Antibody design against a tail protein from a viral metagenome

The antibody Fv covers an acidic loop on its target, a tail protein from a viral metagenome, together with the adjoining strands and part of a second loop. None of these antibodies has been made or assayed, so all structures and outcomes are predictions.

Target: MALSETYAGNIVVVASPFEFSAKASGALNEGRVVQLNTAVTNLVEGVPCVQQADANSATPIGYVDSDWEANDMCVVYKGGIARLEDSGTGITISERVMCDSDGKIKTYASGTSGAIVGVALETISASAFGQVFVNISYNTDVA

Starting design: VH: QVQLVESGPGRVKPSQTLSLTCTVSGDSIDDKYLSWNWIRQPAGKELEWIGRIFYYGYTAYNPSLKSRVTISVDRSKNEFSLTLNSVTAADTAVYFCGRRYNGRGIDYWGQGTLVTVSS VL: AIQMTQSPSTLSASVGDRVTITCRASQDIERKLAWYQQKPGKAPKLLIYDASTLQSGVPTRFSGSGSGTEFTLTISSLQPDDFASYYCQQYYSSSTFGRGTKVEIK

Structure prediction before any mutation:
């Protein structure tokens, strides 16, 4: 893999590559958060299998910045500034965000058991894409 | 102005290997959101997707052809290639190369090259 | 593999007619569907992707609709240039094309 040519692409912001290869269990859509497909307990072609994250996912592992077909060897990003899709409720600048259905994002709600995906860098209209500083935190306090 | 041009022999003998190259101009093959596709069409028949490659080497193939197909990329020449082993008359078709942005259709096609499998 | 059932296989129409072509997928493919036009001896031309998004440079008389398993290409007022074959393509997994619809002059 030619590290320098691809990592410097549009990453405007990113100091280093925070990416890994995975096998898409189903189609993945641009701007969606992903989690492991736990029904596949072994690596496939040497990489983990991923799916779009469930609502309130406790174990998101990254996001995709492009569409991928089911069974593609896809690229998953685990940090940086991402364009992620709002689930339909809208998000205010600086709010922490978490997974909603199909790997979309929503405002983190206190008392929820899901992981925090990151912080919104702008106000994001309902169902729109918006910039999120991704820094996944798995051990959020809940009930 | 993106252009794709297929090249290769127009005739291949049965049981031999079909090899084609697509030369890409007006665009860089080194785009992670683009995949480089091969599609074929026998005379008077439907289009059949053969497979695709990303510049970083990942390939996806039509399951019905997977055992015989290899697609490769030469980044220094801005080209990608198709190899189809053990050809028969059923492999006679017009072969197209095509560019596809992830999440979209194939927006640039080569003009196609006829490959005839015959003695 | 995802099968694409395209209908009709042949359609006779006159200039000015509203033409409708359908594709049915054997499983839910979301909106991962493209439509192509192909004239004899030429490469296909992309008309529509993501089920309903019109490709740049394609006349607005072409439109697409549908999601899931049922998809439709509509030509609102058929023009002489539109007599051609039309193909749908799913790109949810391992890309497959429909068998095509030939639109012929009546």
């Amino acid at each position: 893999m030619a590290l320098s040519e691809t990592y410097a692409g549009n990453i405007v912001v990113v100091a280093s590559p925070f990416e890994f290869s995975a096998k898409a269990s189903g189609a993945l859509n641009e701007g969606r958060v992903v989690q492991l497909n736990t029904a596949v307990t072994n690596l496939v072609e040497g990489v983990p299998c991923v799916q779009q994250a469930d609502a309130n996912s406790a174990t998101p592992i990254g996001y995709v910045d492009s569409d991928w077909e089911a069974n593609d060897m896809c690229v998953v990003y685990k940090g940086g500034i991402a364009r992620l899709e709002d689930s339909g409720t809208g998000i205010t600048i600086s709010e922490r965000v978490m997974c909603d259905s199909d790997g979309k994002i929503k405002t983190y709600a206190s008392g929820t058991s899901g992981a925090i995906v990151g912080v919104a860098l702008e106000t994001i209209s309902a169902s729109a894409f918006g910039q999120v500083f991704v820094n996944i935190s798995y051990n959020t306090d809940v009930a | 102005q993106v252009q794709l041009v297929e090249s290769g022999p127009g005739r291949v003998k049965p049981s031999q290997t079909l090899s084609l190259t697509c030369t890409v101009s007006g665009d860089s093959i080194d785009d992670k959101y683009l995949s480089w596709n091969w599609i074929r069409q026998p005379a008077g028949k439907e289009l059949e997707w053969i497979g695709r490659i990303f510049y970083y080497g990942y390939t996806a193939y039509n399951p019905s052809l997977k055992s015989r197909v290899t697609i490769s990329v030469d980044r220094s020449k801005n080209e990608f290639s198709l190899t189809l082993n053990s050809v028969t008359a059923a492999d006679t078709a017009v072969y197209f190369c095509g560019r596809r942005y992830n999440g979209r259709g194939i927006d640039y096609w080569g003009q196609g090259t006829l490959v005839t499998v015959s003695s | 593999a995802i099968q694409m059932t395209q209908s009709p296989s042949t359609l006779s129409a006159s200039v000015g007619d509203r033409v409708t072509i359908t594709c049915r997928a054997s499983q839910d493919i979301e909106r991962k569907l493209a439509w192509y036009q192909q004239k004899p001896g030429k490469a296909p031309k992309l008309l529509i992707y993501d089920a309903s998004t019109l490709q740049s440079g394609v006349p607005t008389r072409f439109s697409g609709s549908g999601s899931g398993t049922e998809f439709t290409l509509t030509i609102s007022s058929l023009q002489p240039d539109d007599f051609a074959s039309y193909y749908c393509q799913q790109y949810y997994s391992s890309s497959t094309f429909g068998r095509g619809t030939k639109v012929e002059i009546k």

Numbering runs sequentially along each chain. Antibody residues are marked heavy or light, and all others belong to the target. At the start, heavy R52, heavy R100 and light K32 face the acidic group formed by D67, E69 and D72.

The first design, heavy R52K, ranks far better than the start. Lysine keeps the arginine's salt bridges to E69 and D72, though not its packing against E69. Elsewhere, heavy K32 gains a salt bridge to E19 and heavy Y58 a hydrogen bond to D72. The slimmer cation may let neighbouring residues settle more favorably. The change is carried forward.

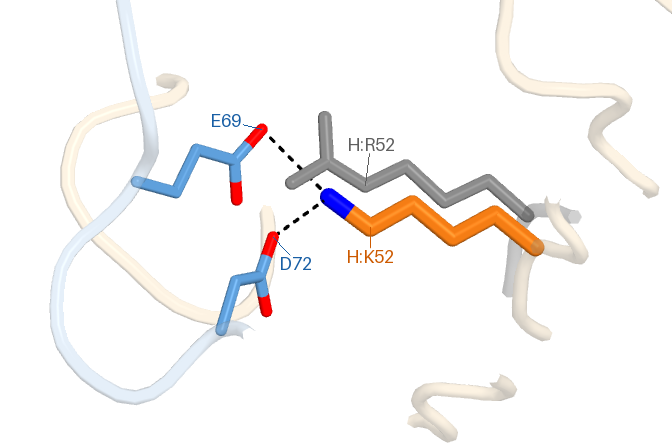
Heavy R52K beside target E69 and D72, with the old side chain gray, the new one orange and the target's residues blue. In every panel, a dashed line is a polar contact in that particular model; the text follows the consensus of the predictions, so the two can differ.

Heavy Y33L ranks worse than the best design so far and is dropped. Tyrosine hydrogen-bonds to D65 and lies against D65 and S66, whereas leucine only grazes S66. Heavy K32 also switches from E19 to D65. This polar patch probably suits a ring with a hydroxyl better than a short hydrocarbon.

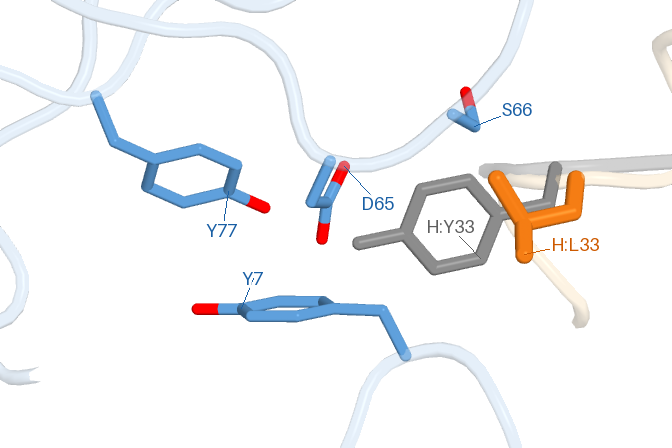
Heavy Y33L with target Y7, D65, S66 and Y77.

With heavy F54L and heavy Y56L together, the modelled interaction gets stronger. The phenylalanine rested on W68 and the tyrosine made only glancing contacts; both leucines touch the target lightly. Between them, however, heavy Y55 now lies against W68 and hydrogen-bonds to S21, while heavy K32 reaches V75. Smaller neighbours may make room for heavy Y55, though neither change can be credited alone. Both are kept.

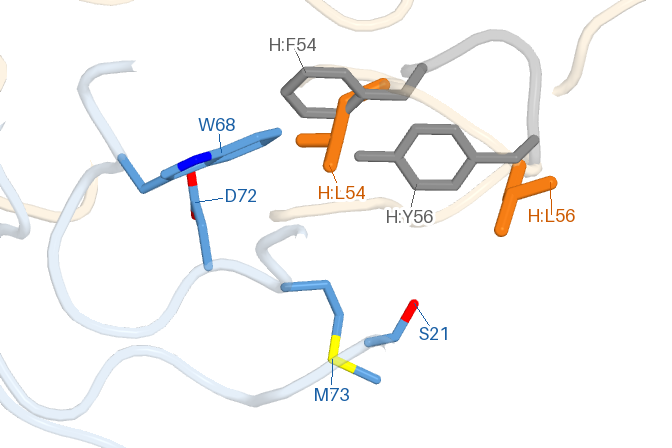
Heavy F54L and Y56L with target S21, W68, D72 and M73.

Combining heavy Y58F with heavy G103D gives a design that ranks far worse. Phenylalanine stays against M73 but lacks the hydroxyl that bonded to S21. Aspartate presses against the like-charged D67, which glycine hardly reached, and heavy Y55 loses contacts with S21 and W68. Either change could be responsible, and neither is kept.

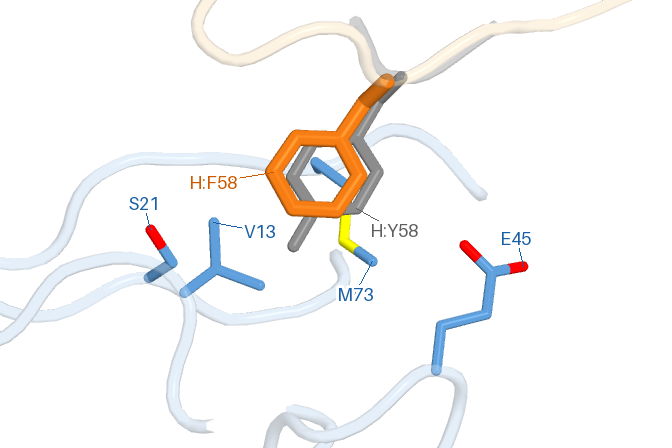
Heavy Y58F with target V13, S21, E45 and M73.

Heavy Y55K makes the modelled interaction much weaker and is discarded. Tyrosine nestles against W68, C74 and V75 and hydrogen-bonds to S21 and the C74 backbone, while lysine finds no lasting contact. A flexible cation seems poorly suited to this largely hydrophobic patch.

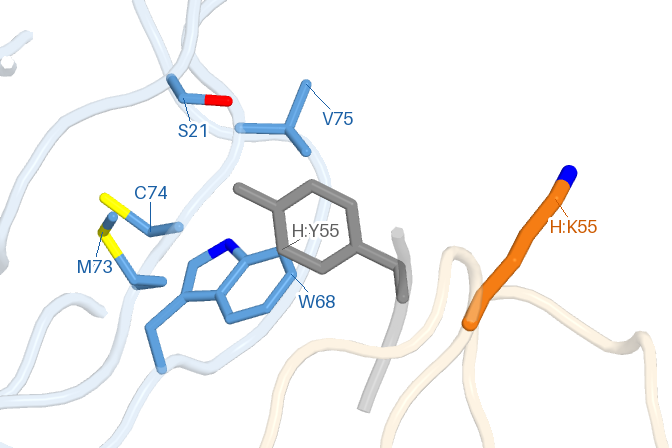
Heavy Y55K with target S21, W68, C74 and V75.

The design with heavy R100K ranks better and becomes the best design so far. Arginine and lysine each form a salt bridge with E69, so the charge pairing survives, and the contacts do not explain the gain.

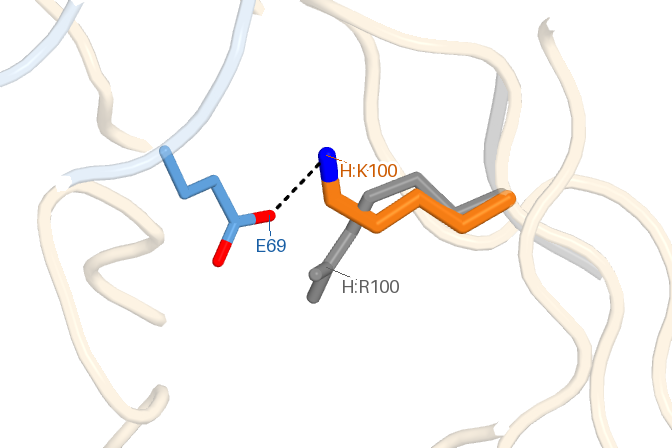
Heavy R100K beside target E69.

Changing heavy L56I weakens the modelled interaction, so leucine stays. Leucine only brushes S21, and isoleucine has no stable contact. Further off, heavy Y55 loses its bond to S21, and heavy K32 leaves E19 and V75 for D65. Branching next to the backbone may alter how the loop sits.

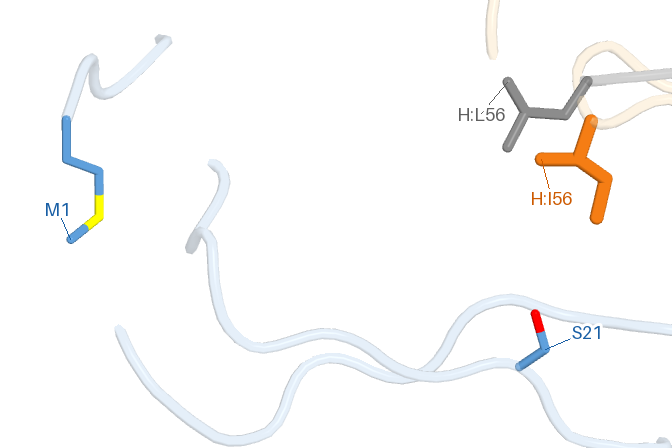
Heavy L56I with target M1 and S21.

Light Y91R and light S93E, made together, rank worse and are set aside. Arginine forms a salt bridge with D67, where tyrosine scarcely met E69. Glutamate keeps the serine's packing against A70 and its bond to N71, but not its bond to the A70 backbone. Heavy N102 also stops packing against D67. These losses may outweigh the new charge pair, but the effects of the changes cannot be separated.

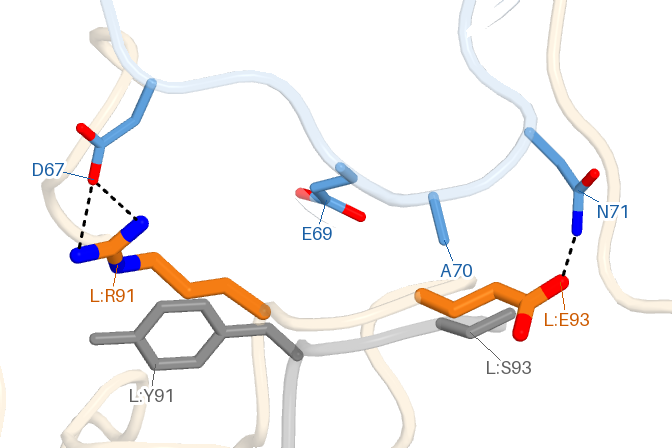
Light Y91R and S93E with target D67, E69, A70 and N71.

With light Y92R, the modelled interaction gets weaker, and tyrosine is retained. Arginine preserves the contact with A27 and the backbone-to-backbone hydrogen bond with A70, but no longer rests against A70. Neighbouring light S93 loses its hold on that residue too. A flat ring probably covers these small, nonpolar alanines better.

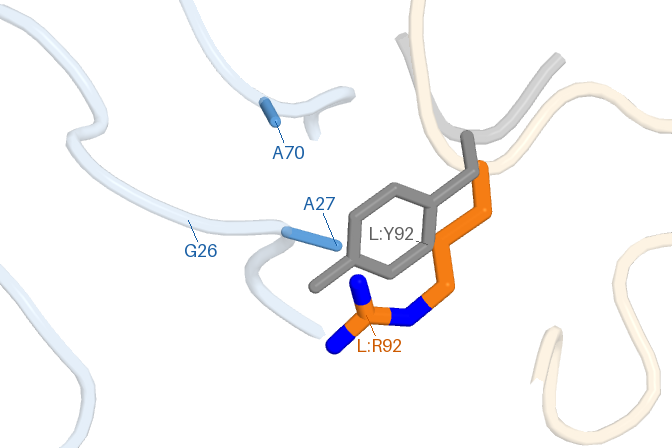
Light Y92R with target G26, A27 and A70.

Heavy Y58L ranks far worse and is dropped. Leucine still lies against M73 but gives up the tyrosine's hydrogen bond and packing with S21. Heavy Y55 also loses its bond to S21, and heavy K32 loses E19 and V75; a new salt bridge from heavy K66 to E45 does not compensate. Hydrophobic contact with M73 alone appears insufficient.

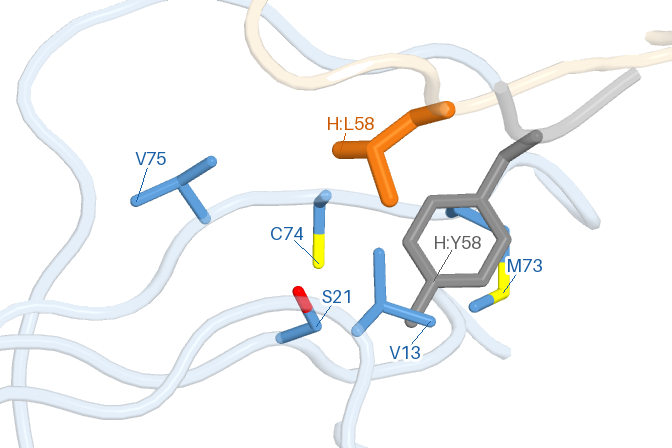
Heavy Y58L with target V13, S21, M73 and V75.

The modelled interaction weakens with heavy N102H, so asparagine stays. Histidine keeps the hydrogen bonds to S66 and the D67 backbone, and extends the packing from D67 to W68, so its own contacts do not explain the decline. The larger ring may disturb the fit elsewhere, since heavy K32 trades E19 and V75 for D65 and heavy Y55 loses its bond to S21.

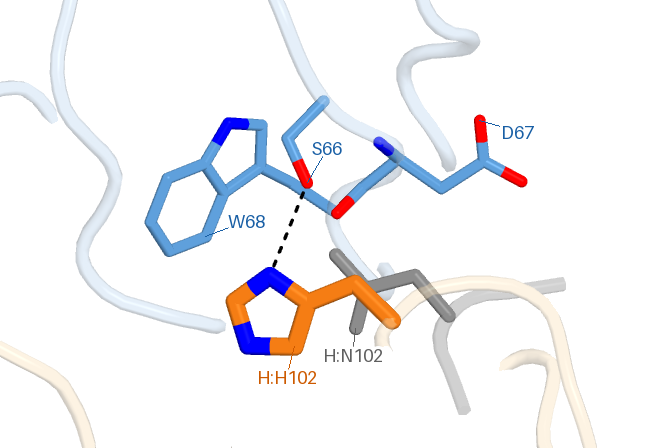
Heavy N102H with target S66, D67 and W68.

Heavy Y58E ranks worse than the best design so far and is not adopted. Glutamate loses the tyrosine's contacts with S21, but still lies against M73, bonds to its backbone and forms a salt bridge with K23. It also sits near the like-charged E45, and heavy Y55 loses contacts with S21 and W68. The new polar contacts may offset only part of the cost.

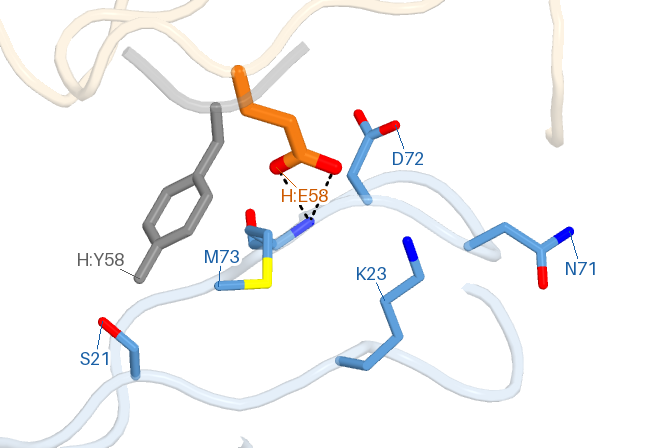
Heavy Y58E with target S21, K23, D72 and M73.

When heavy N102G is paired with light S93A, the modelled interaction gets much weaker. Glycine gives up the asparagine's hydrogen bonds to S66 and the D67 backbone, and alanine gives up the serine's bonds to N71 and the A70 backbone. Both now merely skim the acidic loop. The lost bonds probably matter, though each change's share is unknown. Neither is kept.

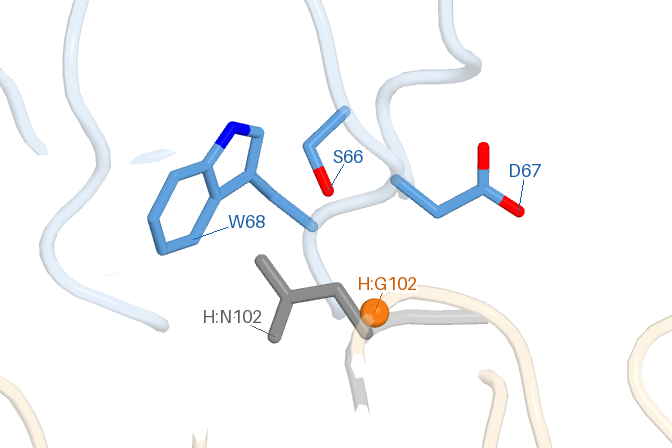
Heavy N102G with target S66, D67 and W68.

The design carrying heavy Y55V ranks worse and is discarded. Valine makes no persistent contact in place of the tyrosine's hydrogen bonds and its packing with W68, M73, C74 and V75, and the antibody shifts on the target. As with lysine here, the likely cause is the missing ring and hydroxyl.

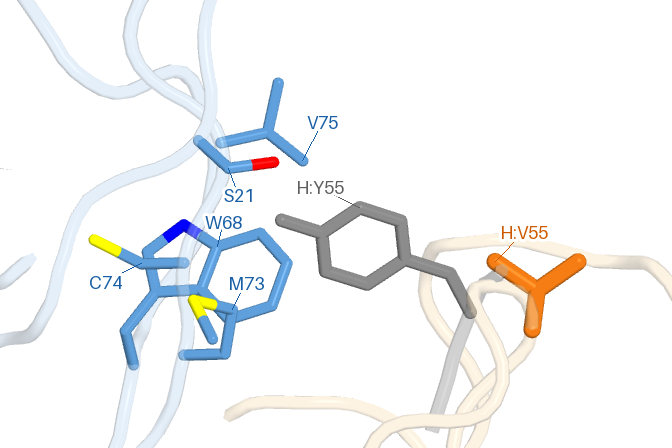
Heavy Y55V with target S21, W68, M73, C74 and V75.

Heavy N102Y ranks far worse, leaving asparagine in place. Tyrosine lies against S66 and D67 without the asparagine's hydrogen bonds, and heavy K32 and heavy Y55 suffer the same losses as with histidine. Added bulk combined with missing bonds may explain why it fares worse than histidine.

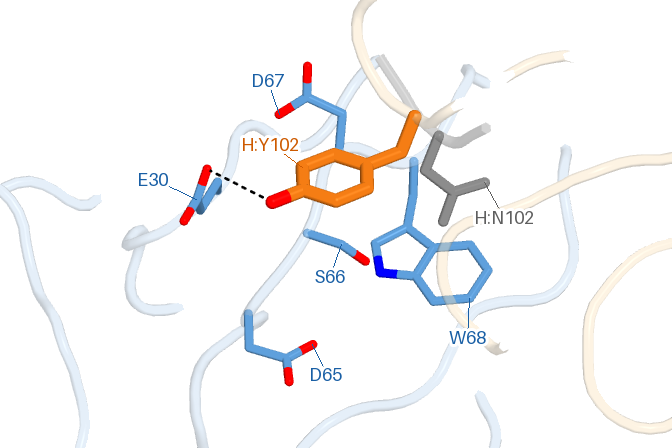
Heavy N102Y with target D65, S66, D67 and W68.

With heavy K32W, the modelled interaction gets far weaker, and lysine is retained. Tryptophan keeps the contact with V75 but loses the salt bridge to E19 and the hydrogen bond to Y77. Heavy Y55 also loses its bonds to S21 and C74 and its packing with W68. The site appears to need lysine's charged tip as well as its hydrocarbon stem.

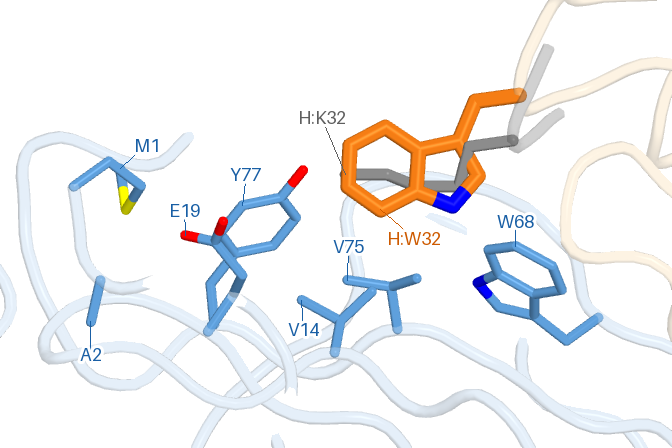
Heavy K32W with target E19, W68, V75 and Y77.

The best design overall carries heavy R52K, F54L, Y56L and R100K, with the light chain unchanged. It ranks far better than the start, and its interface is predicted with confidence.

Final design: VH: QVQLVESGPGRVKPSQTLSLTCTVSGDSIDDKYLSWNWIRQPAGKELEWIGKILYLGYTAYNPSLKSRVTISVDRSKNEFSLTLNSVTAADTAVYFCGRKYNGRGIDYWGQGTLVTVSS VL: AIQMTQSPSTLSASVGDRVTITCRASQDIERKLAWYQQKPGKAPKLLIYDASTLQSGVPTRFSGSGSGTEFTLTISSLQPDDFASYYCQQYYSSSTFGRGTKVEIK

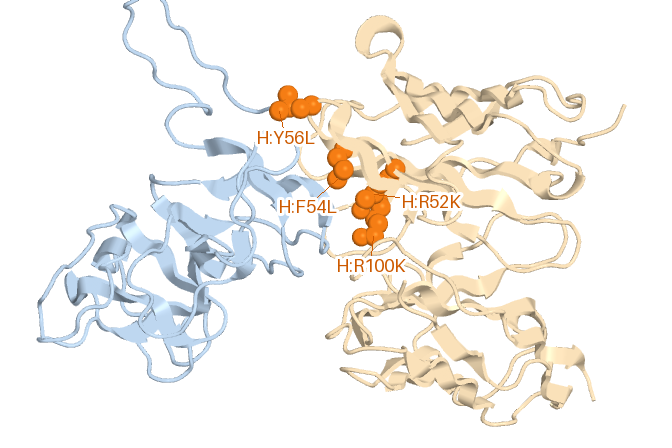
The whole final complex, with the target pale blue, the antibody pale orange and the side chains that differ from the start as orange spheres.

Against this target, the predictions favor positive charges facing the acidic residues: lysine over arginine at heavy 52, beside E69 and D72, and at heavy 100, beside E69, plus lysine at heavy 32 to reach E19, V75 and Y77. They favor tyrosines that both pack and hydrogen-bond, at heavy 33 against D65 and at heavy 55 and 58 around S21 and the hydrophobic patch of W68, M73 and V75. Leucines flanking heavy Y55 are favored as a pair. Along the acidic loop, the preferred residues are a compact, hydrogen-bonding asparagine at heavy 102, tyrosine at light 92 and, judging only from paired changes, serine at light 93.

The predictions disfavor replacing those tyrosines, placing bulky rings at heavy 32 or 102, and using isoleucine at heavy 56. A new salt bridge is no guarantee of a gain, and many lower-ranked designs loosen the contacts of heavy K32 and heavy Y55 even when the change lies elsewhere.